The target was the DUF1036 domain-containing protein from Paenibacillus.

Target sequence: MGFSFRNATNAPLFISFGYFNLLCRPTTFVKTGWYRVDPGQTRQVWSGFVGGQTFYYYAEDAFGRRWAGQFFTQVPSTPYRWCWDTGCSTCRTVGFRGIRLGLLVANFTLTLTTIRSARNAVGPVALPSKGISSLRKVPTGMPGKKQVGRPLLGGRTSNRLWLPPK

Starting minibinder sequence: HQQQEEEELEEKLEKFQFYGLIAAQLAQHYEETGDEGALRLARRYVRKMKRMMEENPKIRKMMEENFPQFLNVDDEEFLRLLVKLYQ

Folding the sequences together gives this model.
Amino acid sequence: MGFSFRNATNAPLFISFGYFNLLCRPTTFVKTGWYRVDPGQTRQVWSGFVGGQTFYYYAEDAFGRRWAGQFFTQVPSTPYRWCWDTGCSTCRTVGFRGIRLGLLVANFTLTLTTIRSARNAVGPVALPSKGISSLRKVPTGMPGKKQVGRPLLGGRTSNRLWLPPK
Amino acid sequence: HQQQEEEELEEKLEKFQFYGLIAAQLAQHYEETGDEGALRLARRYVRKMKRMMEENPKIRKMMEENFPQFLNVDDEEFLRLLVKLYQ
Repeated sequence: MGFSFRNATNAPLFISFGYFNLLCRPTTFVKTGWYRVDPGQTRQVWSGFVGGQTFYYYAEDAFGRRWAGQFFTQVPSTPYRWCWDTGCSTCRTVGFRGIRLGLLVANFTLTLTTIRSARNAVGPVALPSKGISSLRKVPTGMPGKKQVGRPLLGGRTSNRLWLPPK
Repeated sequence: HQQQEEEELEEKLEKFQFYGLIAAQLAQHYEETGDEGALRLARRYVRKMKRMMEENPKIRKMMEENFPQFLNVDDEEFLRLLVKLYQ
């Protein structure tokens, strides 16, 4: 069981991953990174049953390619494991993509690649291992229903940080 | 002609599964910190899930087909299995 990323590009990827955690407030999600995934590697970032959950991800490479979406939050340049609403004065704002898995999906792999998305462009795309039918609509208001503002979460409980993923 | 019953079942299944995730996270928090309040709340979510299985034959059938280890166990074993499922 688990959630994995496969890097089908020619460059190392640096991935941030978001998952539900009821101890985070007001947005009950954790964001954590940076997972390095080298070309051709598959790396697990979540161990356990994935079905019925919404996850978030953001990825970038050294060539400026970004797997980015509409769920904005701040991220640091160093490894981290923060509640979604945590930020800092030196952080940058990036947009995570959301992915919601079907109820009985026990494990899942998301392949990050670049393809021509039209006759004239190469775009960062993500290919689900179970096909599109295993996906459900992501709630539009979660996480980051509002634009990321100044961090309100600086206290011990909201910033109860763990070691970064390896 | 709309499949309103199918939409209502999907909503219940989502709630049912979400209760399982919440219970597992509360129990994991108890294991890490000793917070007895977290454990008591986790048990309440297990009882909600059991009630939903009793009240919804289609939920019970889904569990029989896909997660038979959760059937006919006490609340503590149910919670242990949830923690294992989400680890």

All structures and binding effects described here were computed rather than measured, and may be mistaken.

## Step 1: Q25S

The first replacement, Q25S, removed a glutamine in binder helix 1 that lay against target F20 and L22 and hydrogen-bonded to their backbone. It was predicted to be very harmful relative to the starting design, which remained the reference. No reliable binding mode emerged, probably because serine was too short to reach that backbone.

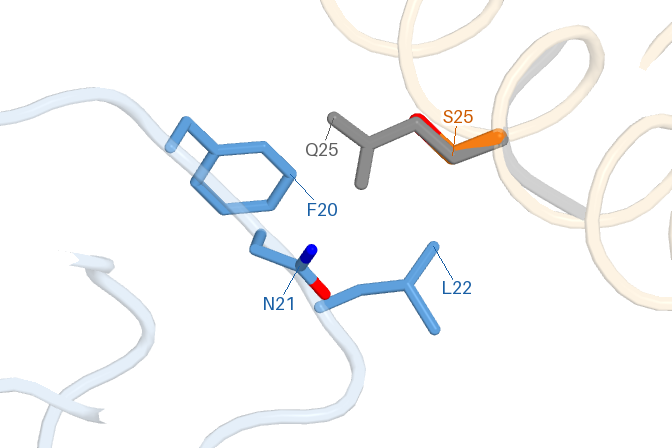
Q25S laid onto the earlier design's pose near target F20, N21 and L22, with the old side chain gray, the new one orange and target residues blue. Dashes in these pictures mark polar contacts in a single prediction; the description keeps to bonds found in a majority of the models.

## Step 2: E14Y+L21E+E32L

Three helix 1 residues changed together: E14 had formed a salt bridge with target R100, L21 had rested on target F20 and Q53, and E32 had no stable contact. The variant was expected to be a much weaker binder. It could not be placed with confidence. Losing the salt bridge or putting a charge beside F20 could each have contributed.

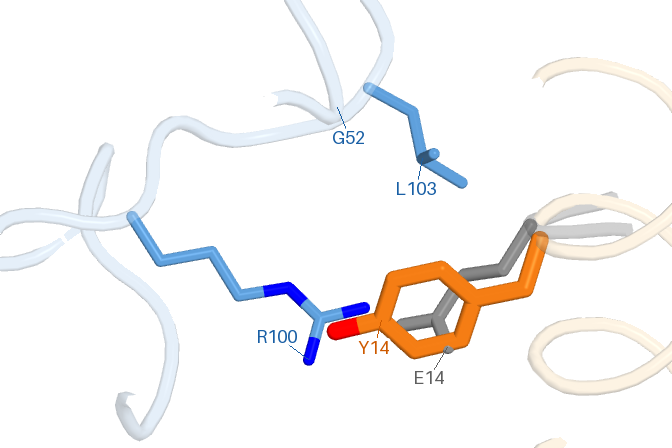
E14Y laid onto the earlier design's pose, with target G52, R100 and L103.

## Step 3: Q25N

Q25N shortened the side chain bonded to the backbone of target F20 and L22 while keeping its amide. This was predicted to be severely harmful. The complex was left uncertain, suggesting that the amide needed glutamine's full reach.

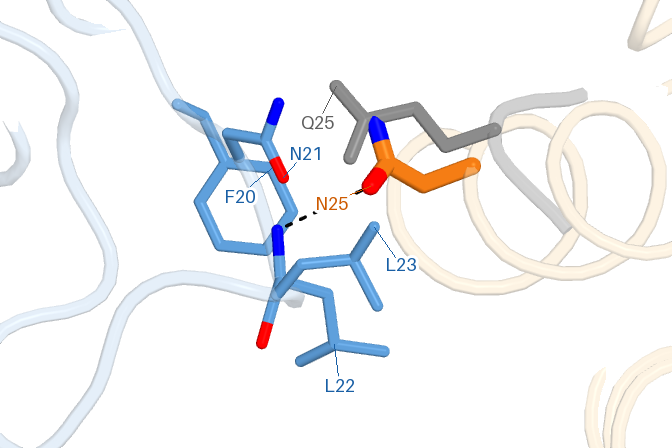
Q25N with target F20, N21, L22 and L23.

## Step 4: L21F

L21F put an aromatic ring in place of the helix 1 leucine that touched target F20 and Q53. A far weaker binder was expected. No dependable arrangement was found, perhaps because the flat ring did not fit a space suited to leucine.

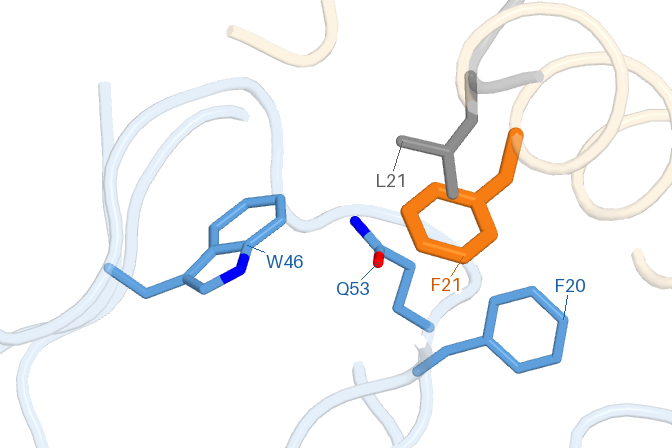
L21F with target F20, W46 and Q53.

## Step 5: L26V

In helix 1, L26V trimmed the side chain resting on target L22. The replacement was predicted to be harmful. V26 only grazed L22, the binder shifted, and binder Q25 also stopped nestling against L22. Valine was probably too short to maintain this hydrophobic contact.

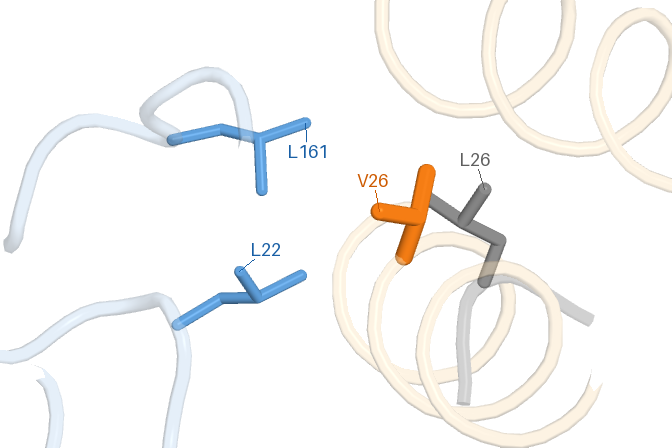
L26V with target L22 and L161.

## Step 6: L21A

L21A reduced the side chain facing target F20 and Q53 to a methyl group. The predicted harm was large. The binder had no well-defined position, plausibly because alanine left leucine's space unfilled.

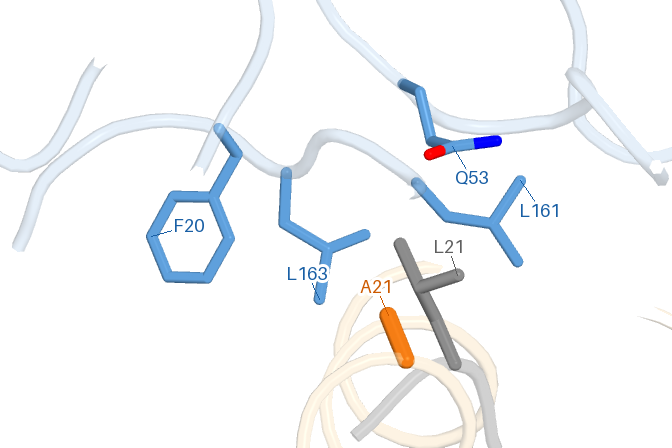
L21A with target F20, Q53, L161 and L163.

## Step 7: L21M

L21M offered target F20 and Q53 a flexible, unbranched side chain of about leucine's size. This variant was expected to bind much more weakly. With no credible complex here either, the site appeared to depend on leucine's shape as well as its hydrophobicity.

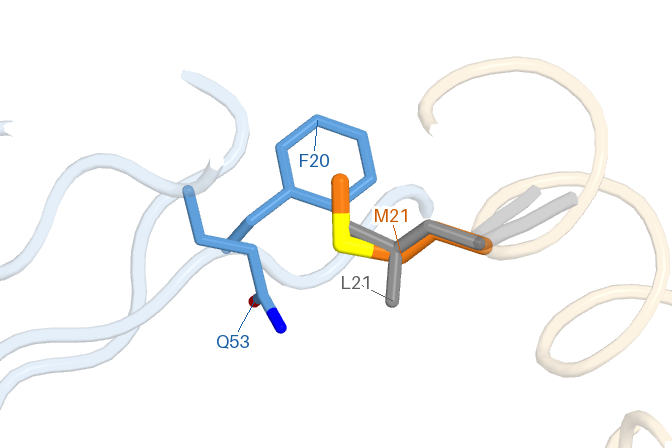
L21M with target F20 and Q53.

## Step 8: E32F

E32F replaced a helix 1 glutamate that had no lasting contact with the target. It was predicted to be harmless but no improvement, and was not retained. Although the binder shifted, F32 found no steady partner, presumably because it lay outside the interface.

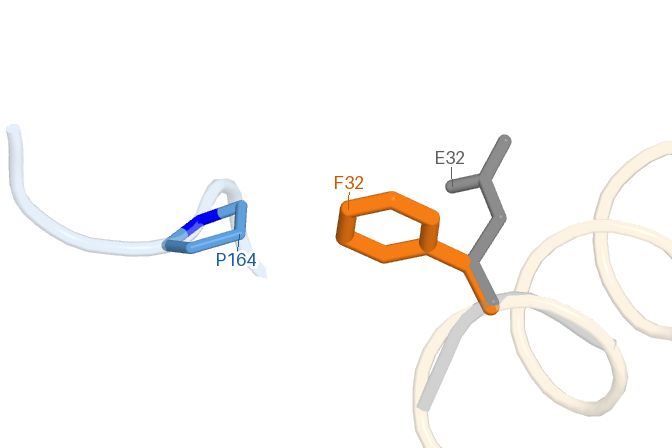
E32F with target P164, the old binder laid onto the new pose.

## Step 9: L13K+M49Q+D74S

Binder L13, in helix 1, had leaned on target L103, whereas M49 in helix 2 and D74 in a loop had no persistent target contacts. Together, the replacements were predicted to be very helpful, and this variant became the reference. K13 still lay against L103, probably through its aliphatic stem, while Q49 and S74 made no steady contact. The contacts did not explain the gain, and no single replacement could be credited.

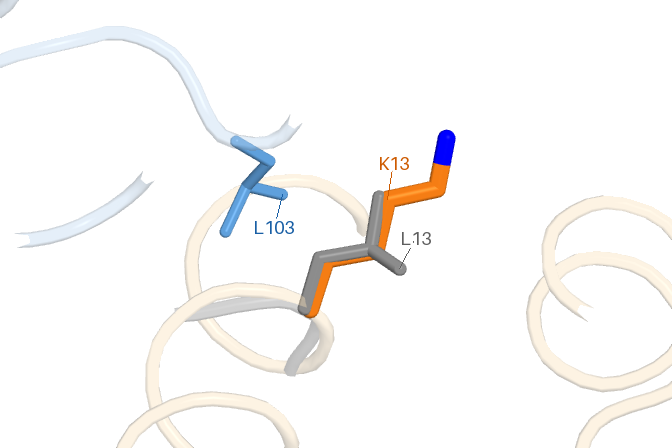
L13K with target L103, the old binder laid onto the new pose.

## Step 10: Q17N

Q17N shortened a helix 1 glutamine that, in the new reference, hydrogen-bonded to the backbone of target G51 and touched G52 and L103. The result was expected to be a weaker binder. N17 kept the hydrogen bond and the L103 contact but lost G52, so the cost may have come from a looser fit.

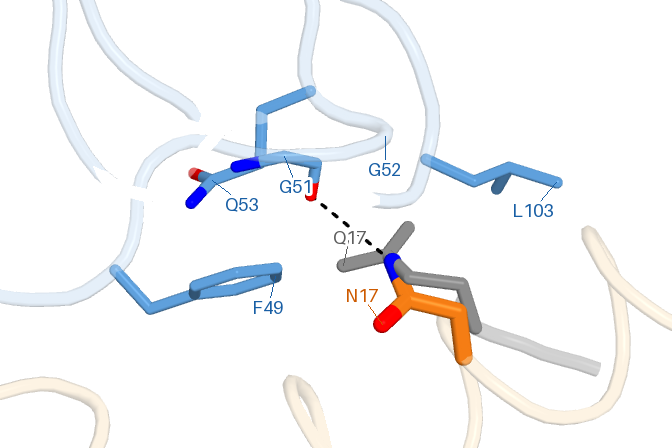
Q17N with target F49, G51, G52, Q53 and L103.

## Step 11: F67L

F67L exchanged the binder loop phenylalanine that sat against target F49 for a smaller aliphatic residue. It was predicted to be highly harmful. L67 made no sustained target contact, suggesting that the ring was needed to reach F49 and pair with it.

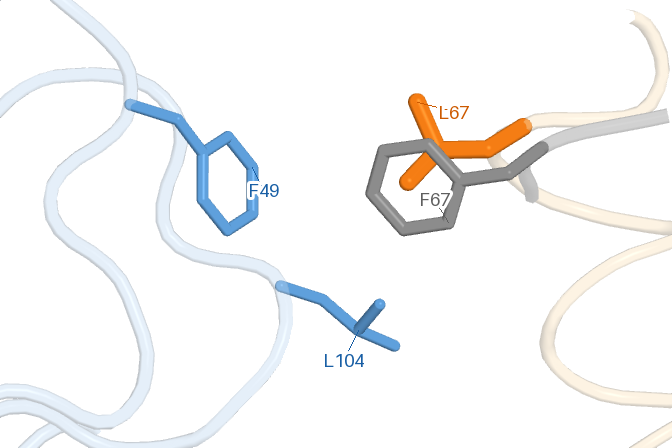
F67L with target F49 and L104.

## Step 12: M62F

In helix 3, M62F replaced a methionine that only brushed target L104. The change was predicted to be helpful and was carried into the reference. F62 pressed against both L103 and L104, and binder F67 gained contact with L104. Binder Q17 also moved its hydrogen bond from the backbone of G51 to that of L103. The broad ring probably covered these target leucines more fully than methionine had.

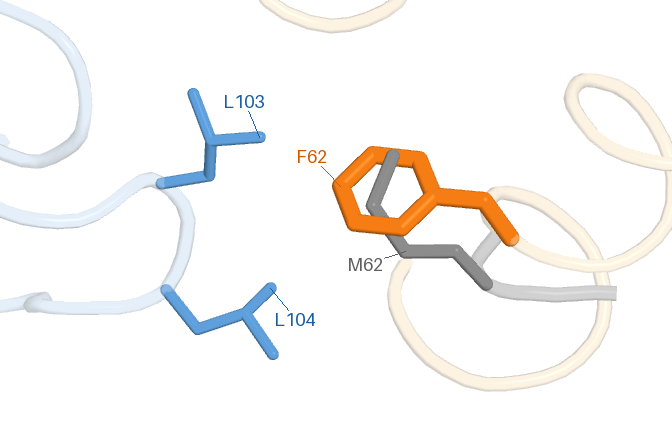
M62F with target L103 and L104.

## Step 13: F18I+L21R+F67L

In helix 1, F18 had touched target F20, and L21 had touched F20 and Q53; the loop residue F67 had contacted target F49 and L104. The combination was expected to be a far weaker binder than the reference. Its placement was unresolved. F67L alone had been predicted to be harmful, as had the other replacements of L21, so the effect of F18I could not be separated.

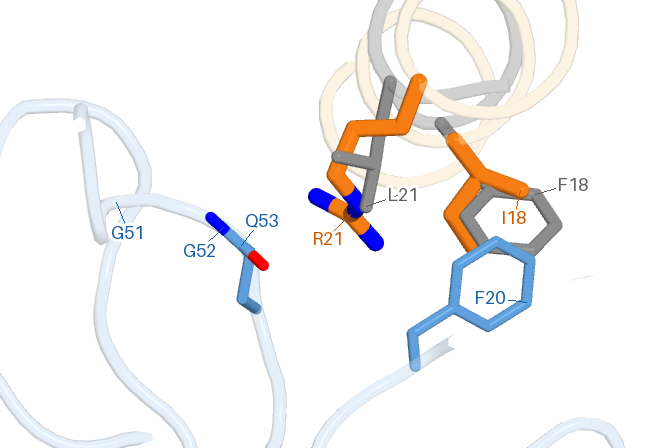
L21R and F18I with target F20, G51, G52 and Q53.

## Step 14: F18H

F18H put a smaller, more polar ring in place of the helix 1 phenylalanine beside target F20. A stronger binder was expected, and it became the reference. H18 preserved the F20 contact, while a salt bridge between binder E10 and target R136 disappeared. The contacts offered no clear explanation, although histidine may have suited a partly exposed position.

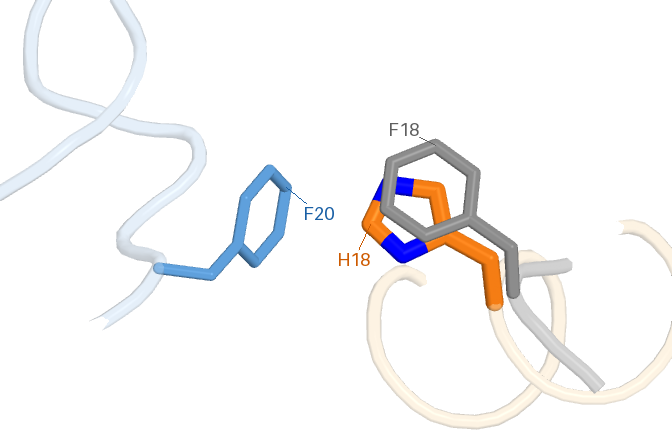
F18H with target F20.

## Step 15: Q25L

Q25L introduced a nonpolar side chain where the reference's glutamine touched target F20 and hydrogen-bonded to the backbone of F20 and L22. The replacement was predicted to be very harmful. No trustworthy complex resulted. Together with serine and asparagine, leucine suggested that this position required both glutamine's length and its amide.

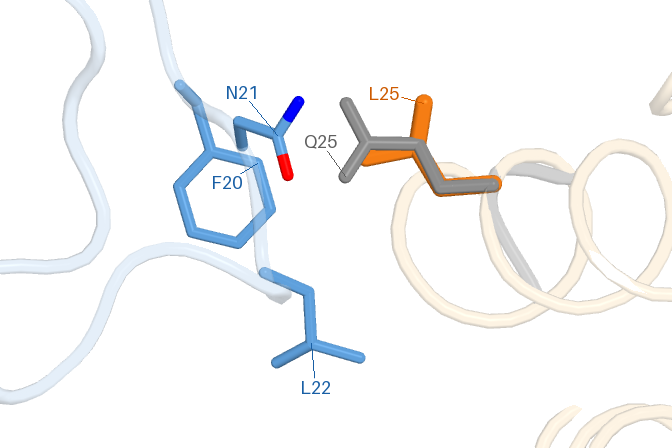
Q25L laid onto the earlier design's pose, with target F20, N21 and L22.

## Step 16: E10D

E10D shortened a helix 1 glutamate that made only glancing contact with target L103 and R136. It was predicted to make essentially no difference, and the reference was kept. D10 was just as marginally involved, which probably explained the tolerance.

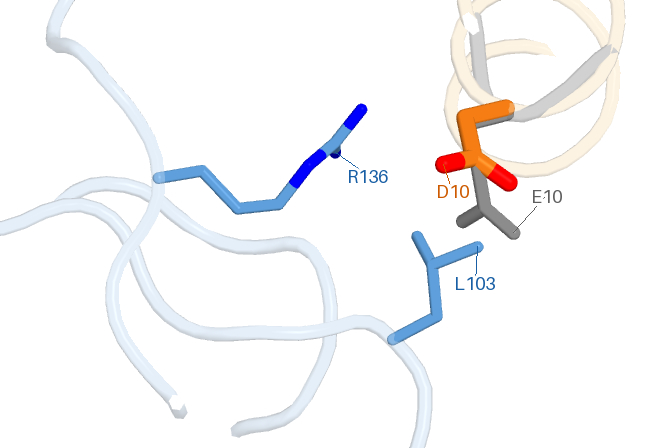
E10D with target L103 and R136.

## What the predictions favored

The best design carried L13K+F18H+M49Q+M62F+D74S. It had a confidently modelled interface and was expected to be a much stronger binder than the starting design.

Final sequence: HQQQEEEELEEKKEKFQHYGLIAAQLAQHYEETGDEGALRLARRYVRKQKRMMEENPKIRKFMEENFPQFLNVSDEEFLRLLVKLYQ

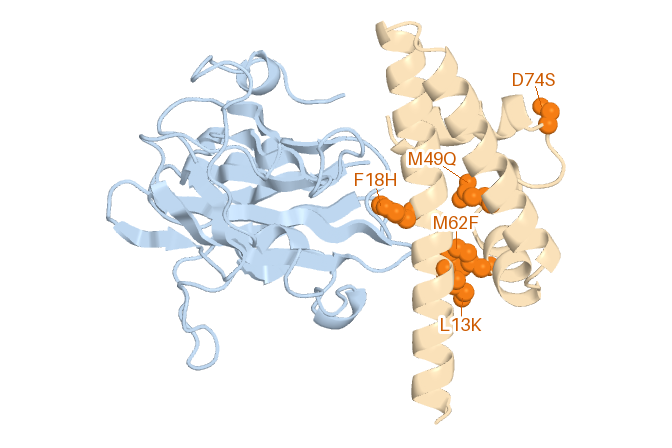
The whole final complex, with the target pale blue, the binder pale orange and side chains that differ from the start as orange spheres.

Binder helix 1 carried much of the modelled interface. At target F20, L22 and Q53, the predictions favored exact fits: leucine at 21, glutamine at 25 to bond with the backbone, and leucine over valine at 26. Histidine was preferred to phenylalanine at 18, beside F20. Binder I22 and H29 touched target F20 and L23, respectively, but were never varied.

At target F49, L103 and L104, the predictions favored aromatic rings at binder positions 62 and 67, and glutamine over asparagine at 17. Lysine at 13 was favored only as part of a combination with Q49 and S74. Binder E11 and E14 formed salt bridges with target R100 and R136, and binder L85 to Q87 lay along target G48 and F49, partly through backbone hydrogen bonds, though none of these was tested individually.

The replacements tried at the peripheral positions 10 and 32 offered no predicted gain. The changes to avoid were shortening Q17 or L26 and, above all, removing the ring of F67 or altering the shape or chemistry of L21 and Q25.